Side-chain changes in a minibinder against a phage tail protein

The site on this tail protein, from an unclassified Caudoviricetes virus, poses a mixed chemical problem. Aliphatic and aromatic side chains lie among many acidic ones, so a binder has to cover nonpolar surface while leaving the nearby carboxylates either solvated or suitably paired.

The target sequence, which may be one domain of the protein, is: MVYMADDFSNIKTTLESAVIMQADISKIRHCVEDAGDLVKSDFTISELVDAFEQDHPFFLFQVEDDSKRRISVGPYLDRIFGSIVFTVYSPSGQANTGGAAITDFVYDKFQATNIDGIRLRDVRKIGSYKIEGWNTKVLQVSFEKNVSK

The starting design, a minibinder of 73 residues, is: SREEPRKAFKKTLKGIDKNPDSLDAPENREELRRAARAYLGLNDPRGRQAARHLAQNENPHLREIIQEALAEA

In silico complex, binder last:
Amino acid sequence: MVYMADDFSNIKTTLESAVIMQADISKIRHCVEDAGDLVKSDFTISELVDAFEQDHPFFLFQVEDDSKRRISVGPYLDRIFGSIVFTVYSPSGQANTGGAAITDFVYDKFQATNIDGIRLRDVRKIGSYKIEGWNTKVLQVSFEKNVSK
Amino acid sequence: SREEPRKAFKKTLKGIDKNPDSLDAPENREELRRAARAYLGLNDPRGRQAARHLAQNENPHLREIIQEALAEA
Repeated sequence: MVYMADDFSNIKTTLESAVIMQADISKIRHCVEDAGDLVKSDFTISELVDAFEQDHPFFLFQVEDDSKRRISVGPYLDRIFGSIVFTVYSPSGQANTGGAAITDFVYDKFQATNIDGIRLRDVRKIGSYKIEGWNTKVLQVSFEKNVSK
Repeated sequence: SREEPRKAFKKTLKGIDKNPDSLDAPENREELRRAARAYLGLNDPRGRQAARHLAQNENPHLREIIQEALAEA
């Protein structure tokens, strides 16, 4: 059996493209993160600063791997687990207006759905806090995909 | 005016967007330090939050300079 060296990379690309496409359709400002770096094909560092200075909500997201579990004796079948983590920013004083719309978007588009063989599970709020000028909410969407080697 | 620090900082970041290796040059790092200090000196909470994200950037020069400016603000 030959390992596909980029199984997670393929999952990550697929999920990033899906989130970007749905956010574009919904006209929601967004940026991709990768290991804490702000990496989006359409957002540069300067554009992200512009986004934070605008008085309207946006989100950042990243796709994280978590684990891989062998689920068969042979042929090899592995299950890859991970999550999409959304960080939703809404300006203080816009309570439940813009940030709620992004939260609803995440639930509506990514909870309990399948994207190209990747099964997305529950959306969970894993954090909520206020930072100077912002109400911030962190949402996690777990995923799994079976891959054959 | 208050817009001058915003403009200068964004211009500096645009240069880094086009050429991340520009920060290998000490004069460009010093320009970034000055621009970041002036920008954070505005005490705009939204700018501070943007800087917190920049302080995690993969470019070690950008990361270090922004972390230093945040600590000073």

All structures, and every gain or loss in binding, are computational predictions that no measurement has confirmed. The starting design cannot be placed on the target with confidence. Each candidate makes one change to the working design, meaning the best binder so far, and every change is named by its position in the binder.

(1) Asn57Leu, in a binder loop, improves predicted binding. The binder now takes a defined position, with Leu57 resting against target Leu38 and Ile45. Replacing a polar amide with a hydrocarbon side chain probably gives it a nonpolar anchor on these aliphatic residues. The change enters the working design.

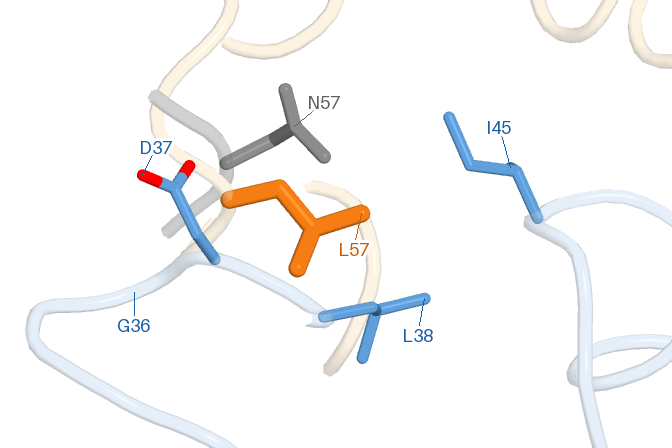
Asn57Leu beside target Gly36, Asp37, Leu38 and Ile45, with the old side chain in gray, the new one in orange and target residues in blue. These views use one predicted model apiece and draw its polar contacts as dashes; only those that persist from model to model count as bonds in the text.

(2) Arg48Phe, in helix 3 of the binder, is predicted to destabilize the complex. Arg48 lies against target Glu132 and forms a salt bridge with it, whereas the phenylalanine variant has no reliable placement. A neutral ring cannot replace a charge pair, which may account for the loss. Arg48 stays.

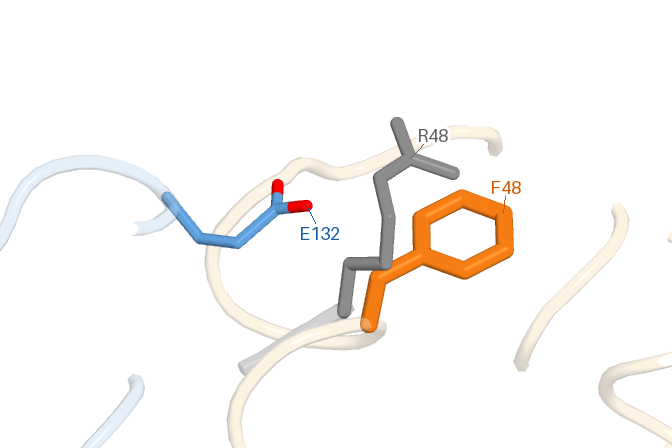
Arg48Phe shown with target Glu132.

(3) His53Phe, also in helix 3, is predicted to stabilize the complex. Histidine contacts only target Phe52, while phenylalanine extends the contact to target Leu48, Phe58, Leu60 and Tyr89. This largely nonpolar pocket appears to suit a phenyl ring better than a smaller, polar imidazole. Although binder Arg46 loses its contact with target Trp134, the change is carried forward alongside Asn57Leu.

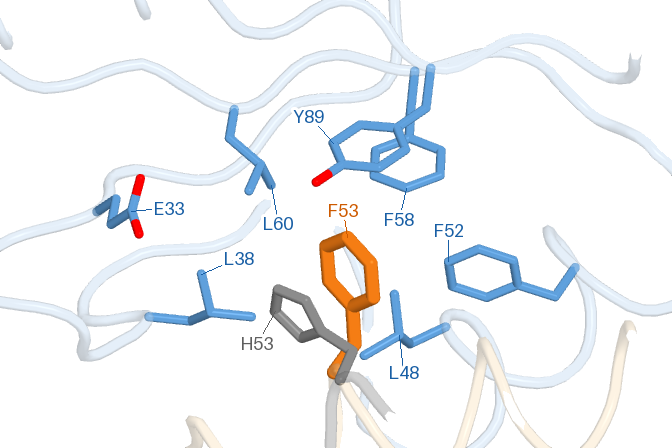
His53Phe among target Glu33, Leu38, Leu48, Phe52, Phe58, Leu60 and Tyr89.

(4) Phe53Ile leaves predicted binding essentially unchanged. Isoleucine still meets target Leu48, Phe52 and Tyr89, but no longer reaches Phe58 or Leu60 in the same pocket. An aromatic ring therefore seems dispensable if a nonpolar side chain fills enough of the space. The working design keeps Phe53.

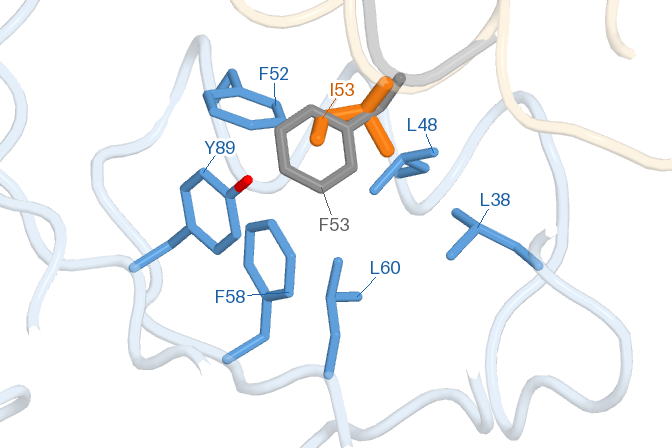
Phe53Ile with target Leu38, Leu48, Phe52, Phe58, Leu60 and Tyr89.

(5) With Phe53Gly, predicted binding is greatly reduced. The ring that occupies the target pocket is removed, and the binder's position becomes uncertain. An empty pocket is the likely cause, although the flexibility of glycine could also weaken helix 3. The change is discarded.

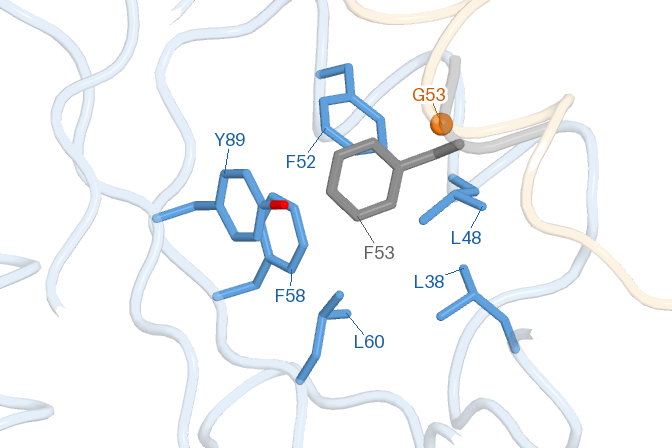
Phe53Gly with target Leu38, Leu48, Phe52, Phe58, Leu60 and Tyr89.

(6) Ala50Phe, in helix 3, reduces predicted binding. Alanine sits against target Val49 and Phe52, and phenylalanine adds target Leu48. Elsewhere, binder Lys10 and Arg46 gain contacts with target Glu53 and Gly133, respectively. However, Lys10 loses its salt bridge to target Asp50, and binder Leu13 and Asp17 stop packing against target Ser46 and Thr44. The bulky ring may disturb the seating of helix 1, which carries Lys10, Leu13 and Asp17. Ala50 is retained.

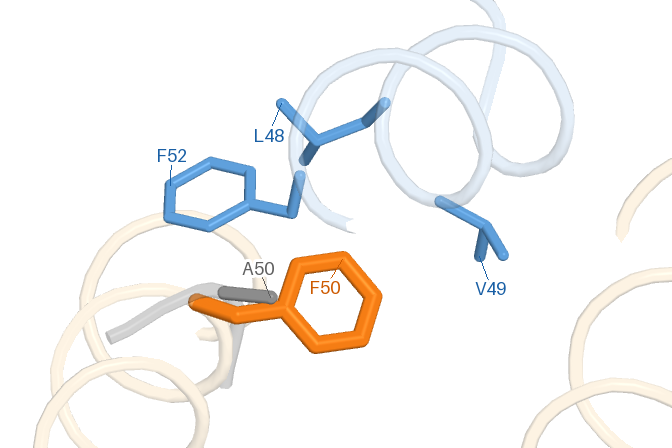
Ala50Phe next to target Leu48, Val49 and Phe52.

(7) Leu57Ile is predicted to destabilize the complex severely. Leucine links the binder loop to target Leu38 and Ile45, but with its isomer no dependable binding arrangement emerges. Because the two are similarly nonpolar, shape is the probable cause: branching next to the backbone may spoil the fit or alter the loop's conformation. Leu57 remains.

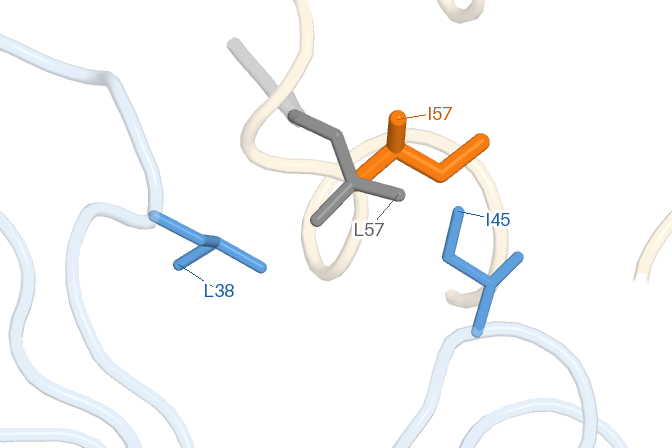
Leu57Ile near target Leu38 and Ile45, with the variant superimposed on the earlier design's pose.

(8) Asp17Thr, in helix 1, has no appreciable effect on predicted binding. Aspartate touches target Thr44 and Ile45 and hydrogen-bonds to the target's Ser46 side chain and the backbone of Ile45 and Ser46. Threonine keeps only the Thr44 contact, and the binder shifts. Binder Leu13, Ile16 and Pro45 part from target Val49, Ile45 and Glu132, respectively, while binder Lys10 meets target Ser46. The contacts do not explain why these losses are tolerated. Asp17 is kept.

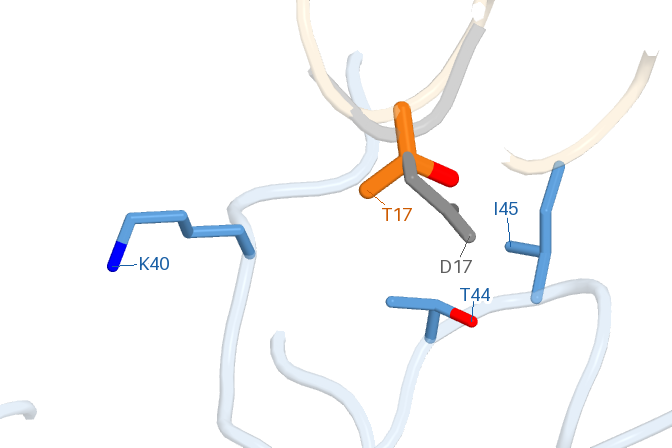
Asp17Thr near target Lys40, Thr44 and Ile45, with the old binder superimposed on the new pose.

(9) After Pro45Tyr, in helix 3, predicted binding is about the same. Proline rests on target Glu132, and tyrosine also covers the adjacent Gly133. Extra contact with this target loop seems to be worth little, perhaps because these residues offer a ring little nonpolar surface. The change is not adopted.

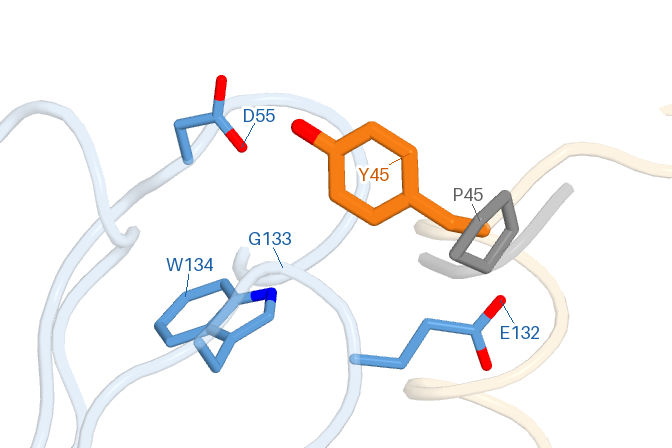
Pro45Tyr with target Asp55, Glu132, Gly133 and Trp134.

(10) Gln56Asn, in helix 3, is predicted neither to stabilize nor to destabilize the complex. Glutamine leans on target Leu38 and shares a backbone-to-backbone hydrogen bond with it, while the shorter asparagine makes no persistent contact. This suggests that the interactions glutamine makes here contribute little. The working design is unaltered.

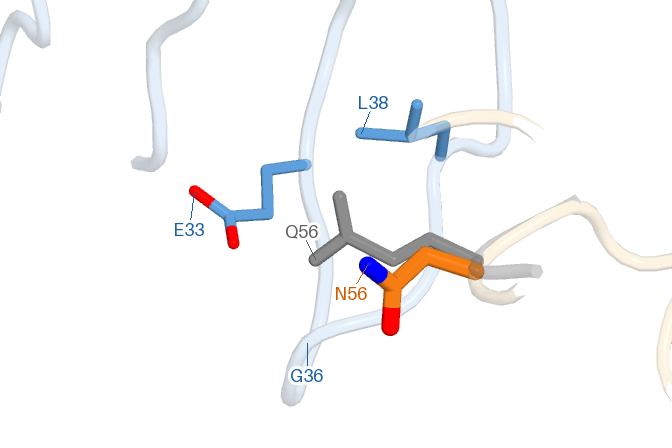
Gln56Asn beside target Glu33, Gly36 and Leu38.

(11) Lys14Ser, in helix 1, leaves predicted binding at a similar level. Both side chains only graze target Ser46. The position appears to be peripheral, so losing length and positive charge there costs nothing evident. Lys14 stays.

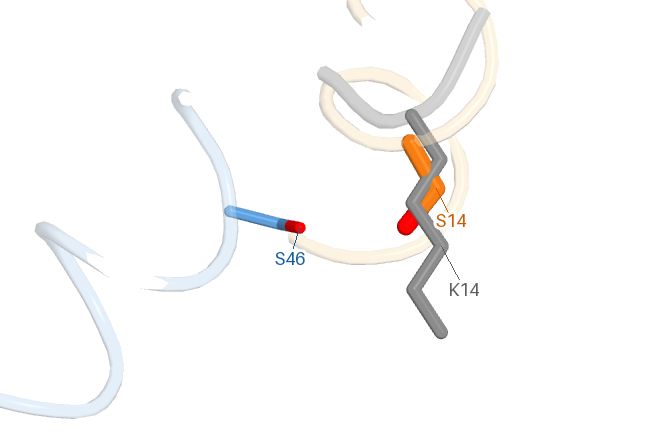
Lys14Ser shown with target Ser46.

(12) For Phe53Glu, predicted binding is reduced. Glutamate still touches target Phe52 and forms a hydrogen bond to target Tyr89, but it gives up the rest of the pocket and brings its negative charge close to target Glu33. Binder Gln49 gains contact with target Trp134, while binder Ile16 loses target Ile45. Repulsion and poorer nonpolar packing probably outweigh the new hydrogen bond, and the candidate is set aside.

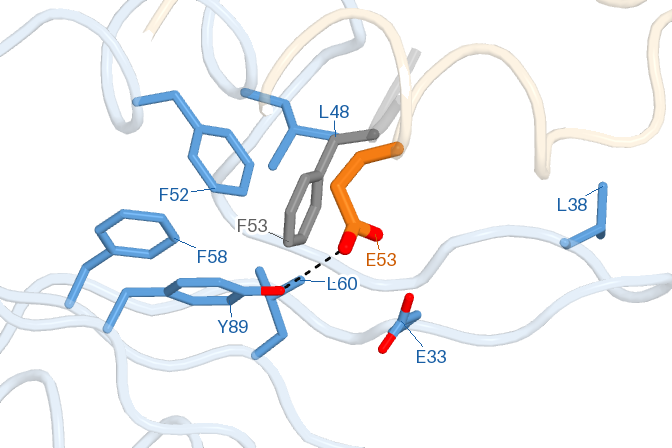
Phe53Glu among target Glu33, Leu38, Leu48, Phe52, Phe58, Leu60 and Tyr89.

(13) Arg46Leu, in helix 3, sharply reduces predicted binding. Arginine lies against target Phe52, and with leucine the binder can no longer be placed reliably. That contact alone does not explain so large an effect, since leucine can also pack against a ring. Arginine's length and charge may matter near target Glu53 and Asp55. Arg46 is retained.

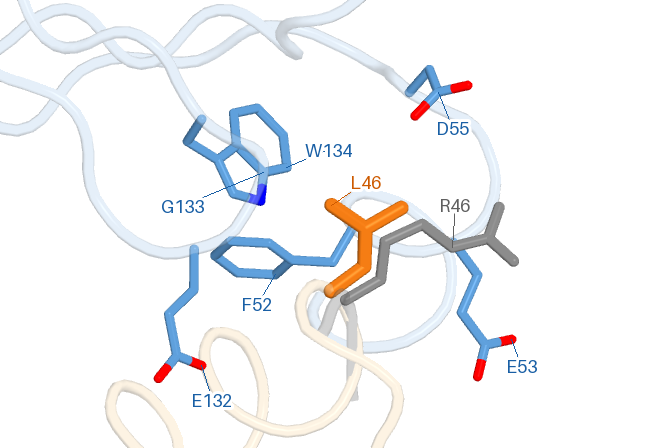
Arg46Leu with target Phe52, Glu53, Asp55, Glu132, Gly133 and Trp134.

(14) With Leu62Val, in helix 4, predicted binding is effectively unchanged. Leucine reaches target Ile45, whereas the shorter valine has no lasting contact, and binder Ile16 also loses touch with that target residue. These contacts appear secondary, possibly because binder Leu57 still covers target Ile45. The working design keeps Leu62.

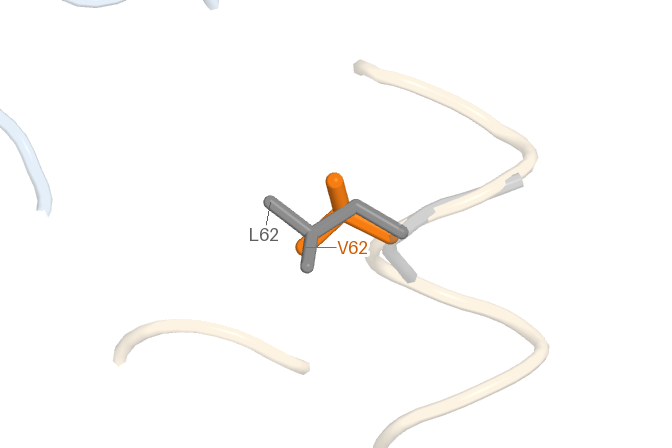
Leu62Val, with the old binder superimposed on the new pose and no target residue near enough to be drawn.

(15) Gln56Arg is predicted to stabilize the complex strongly. Arginine preserves glutamine's packing and backbone hydrogen bond with target Leu38, and adds a salt bridge to target Glu33 and a hydrogen bond to the backbone of target Gly36. Its long, cationic side chain probably succeeds by engaging partners that neither glutamine nor asparagine uses. The change joins Asn57Leu and His53Phe in the working design.

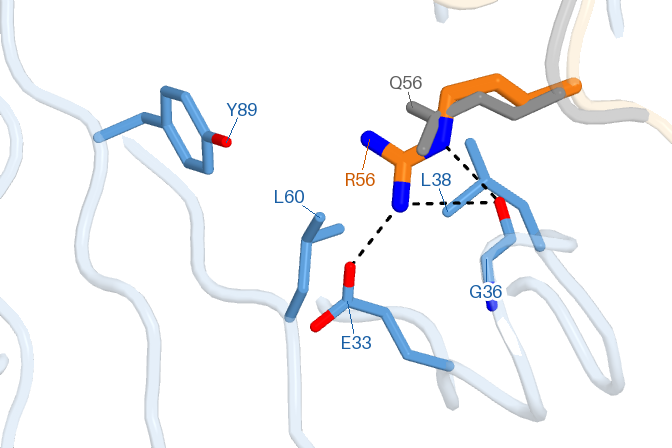
Gln56Arg beside target Glu33, Gly36, Leu38, Leu60 and Tyr89.

(16) Asp17Gln causes a large reduction in predicted binding. In the current working design, aspartate hydrogen-bonds to target Thr44 and Ser46 and to the backbone of Ile45 and Ser46, where a target helix begins. Glutamine bonds instead to the backbone of target Asp42 and Ser46 and touches target Asp42 and Ile45. Binder Leu13 loses target Ser46 and Val49, and binder Ile16 loses target Ile45. Since the compact threonine is tolerated in an earlier background without aspartate's hydrogen bonds, glutamine's extra length may be the greater problem. Asp17 remains.

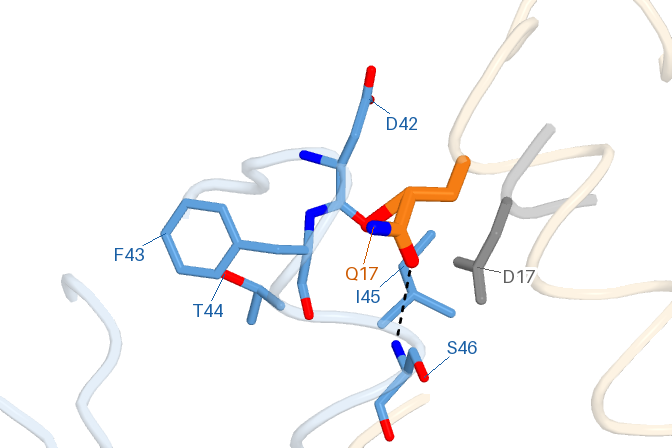
Asp17Gln with target Asp42, Phe43, Thr44, Ile45 and Ser46.

(17) Phe53Val is predicted to destabilize the complex greatly. Valine holds on to target Leu48 and Phe52 but loses the ring's contacts with target Leu38, Phe58, Leu60 and Tyr89. Binder Arg56 also loses its hydrogen bond to target Gly36, and binder Leu57 its contact with target Leu48. New packing of binder Arg48 on target Glu132 and binder Gln49 on target Trp134 does not compensate. Valine may simply be too short: isoleucine and even glutamate reach target Tyr89 and cost less, although both are tested without Arg56. Phe53 is kept.

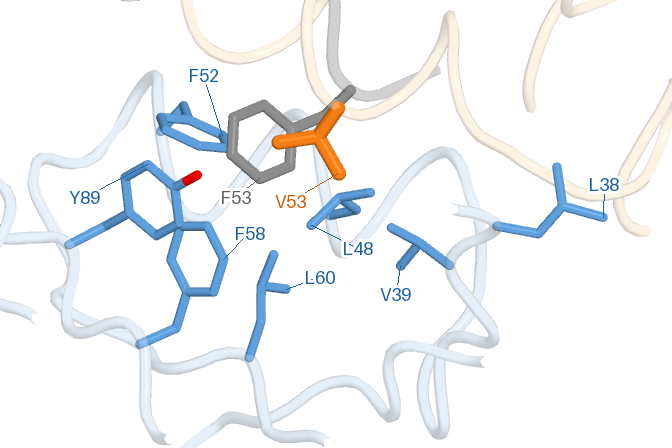
Phe53Val among target Leu38, Val39, Leu48, Phe52, Phe58, Leu60 and Tyr89.

The best design overall is candidate 15, which combines His53Phe, Gln56Arg and Asn57Leu. Its predicted binding is greatly improved over the start, and its interface is modelled with confidence.

Its sequence is: SREEPRKAFKKTLKGIDKNPDSLDAPENREELRRAARAYLGLNDPRGRQAARFLARLENPHLREIIQEALAEA

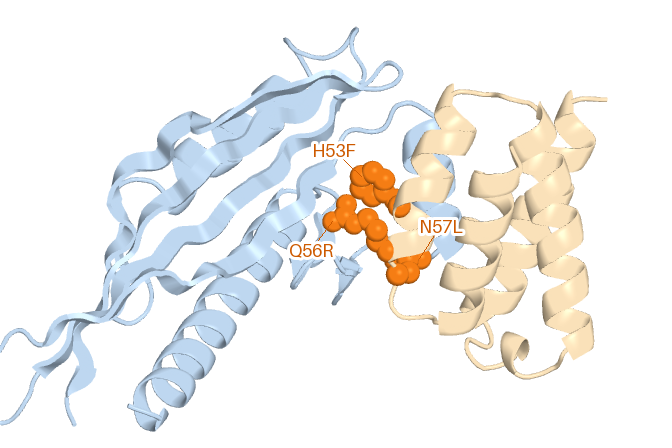
The whole final complex, with the target in pale blue, the binder in pale orange and the side chains that differ from the start as orange spheres.

For this target, the predictions favor a nonpolar center built on binder positions 53 and 57. Position 53 needs a hydrophobic side chain that reaches well into the pocket formed by target Leu38, Leu48, Phe52, Phe58, Leu60 and Tyr89. Phenylalanine serves, and isoleucine does about as well where tested. Position 57 favors leucine, which lies against target Leu38, Ile45 and Leu48. Nearby, position 50 is better left small, as alanine against target Val49 and Phe52.

Around this center, the predictions favor long, positively charged side chains facing the target's carboxylates. The clearest case is binder Arg56 with target Glu33. Binder Arg48 pairs with target Glu132, and in the final model binder Arg46 pairs with target Asp55 and hydrogen-bonds to the backbone of target Glu53. Position 17 favors a short polar residue, aspartate or threonine, beside target Thr44. Binder positions 14, 45 and 62 tolerate the single substitutions tried, with no gain.

The changes to avoid, by these predictions, are a very short or acidic side chain at binder position 53, isoleucine at 57, a bulky ring at 50, the longer glutamine at 17, and nonpolar replacements for the arginines at 46 and 48.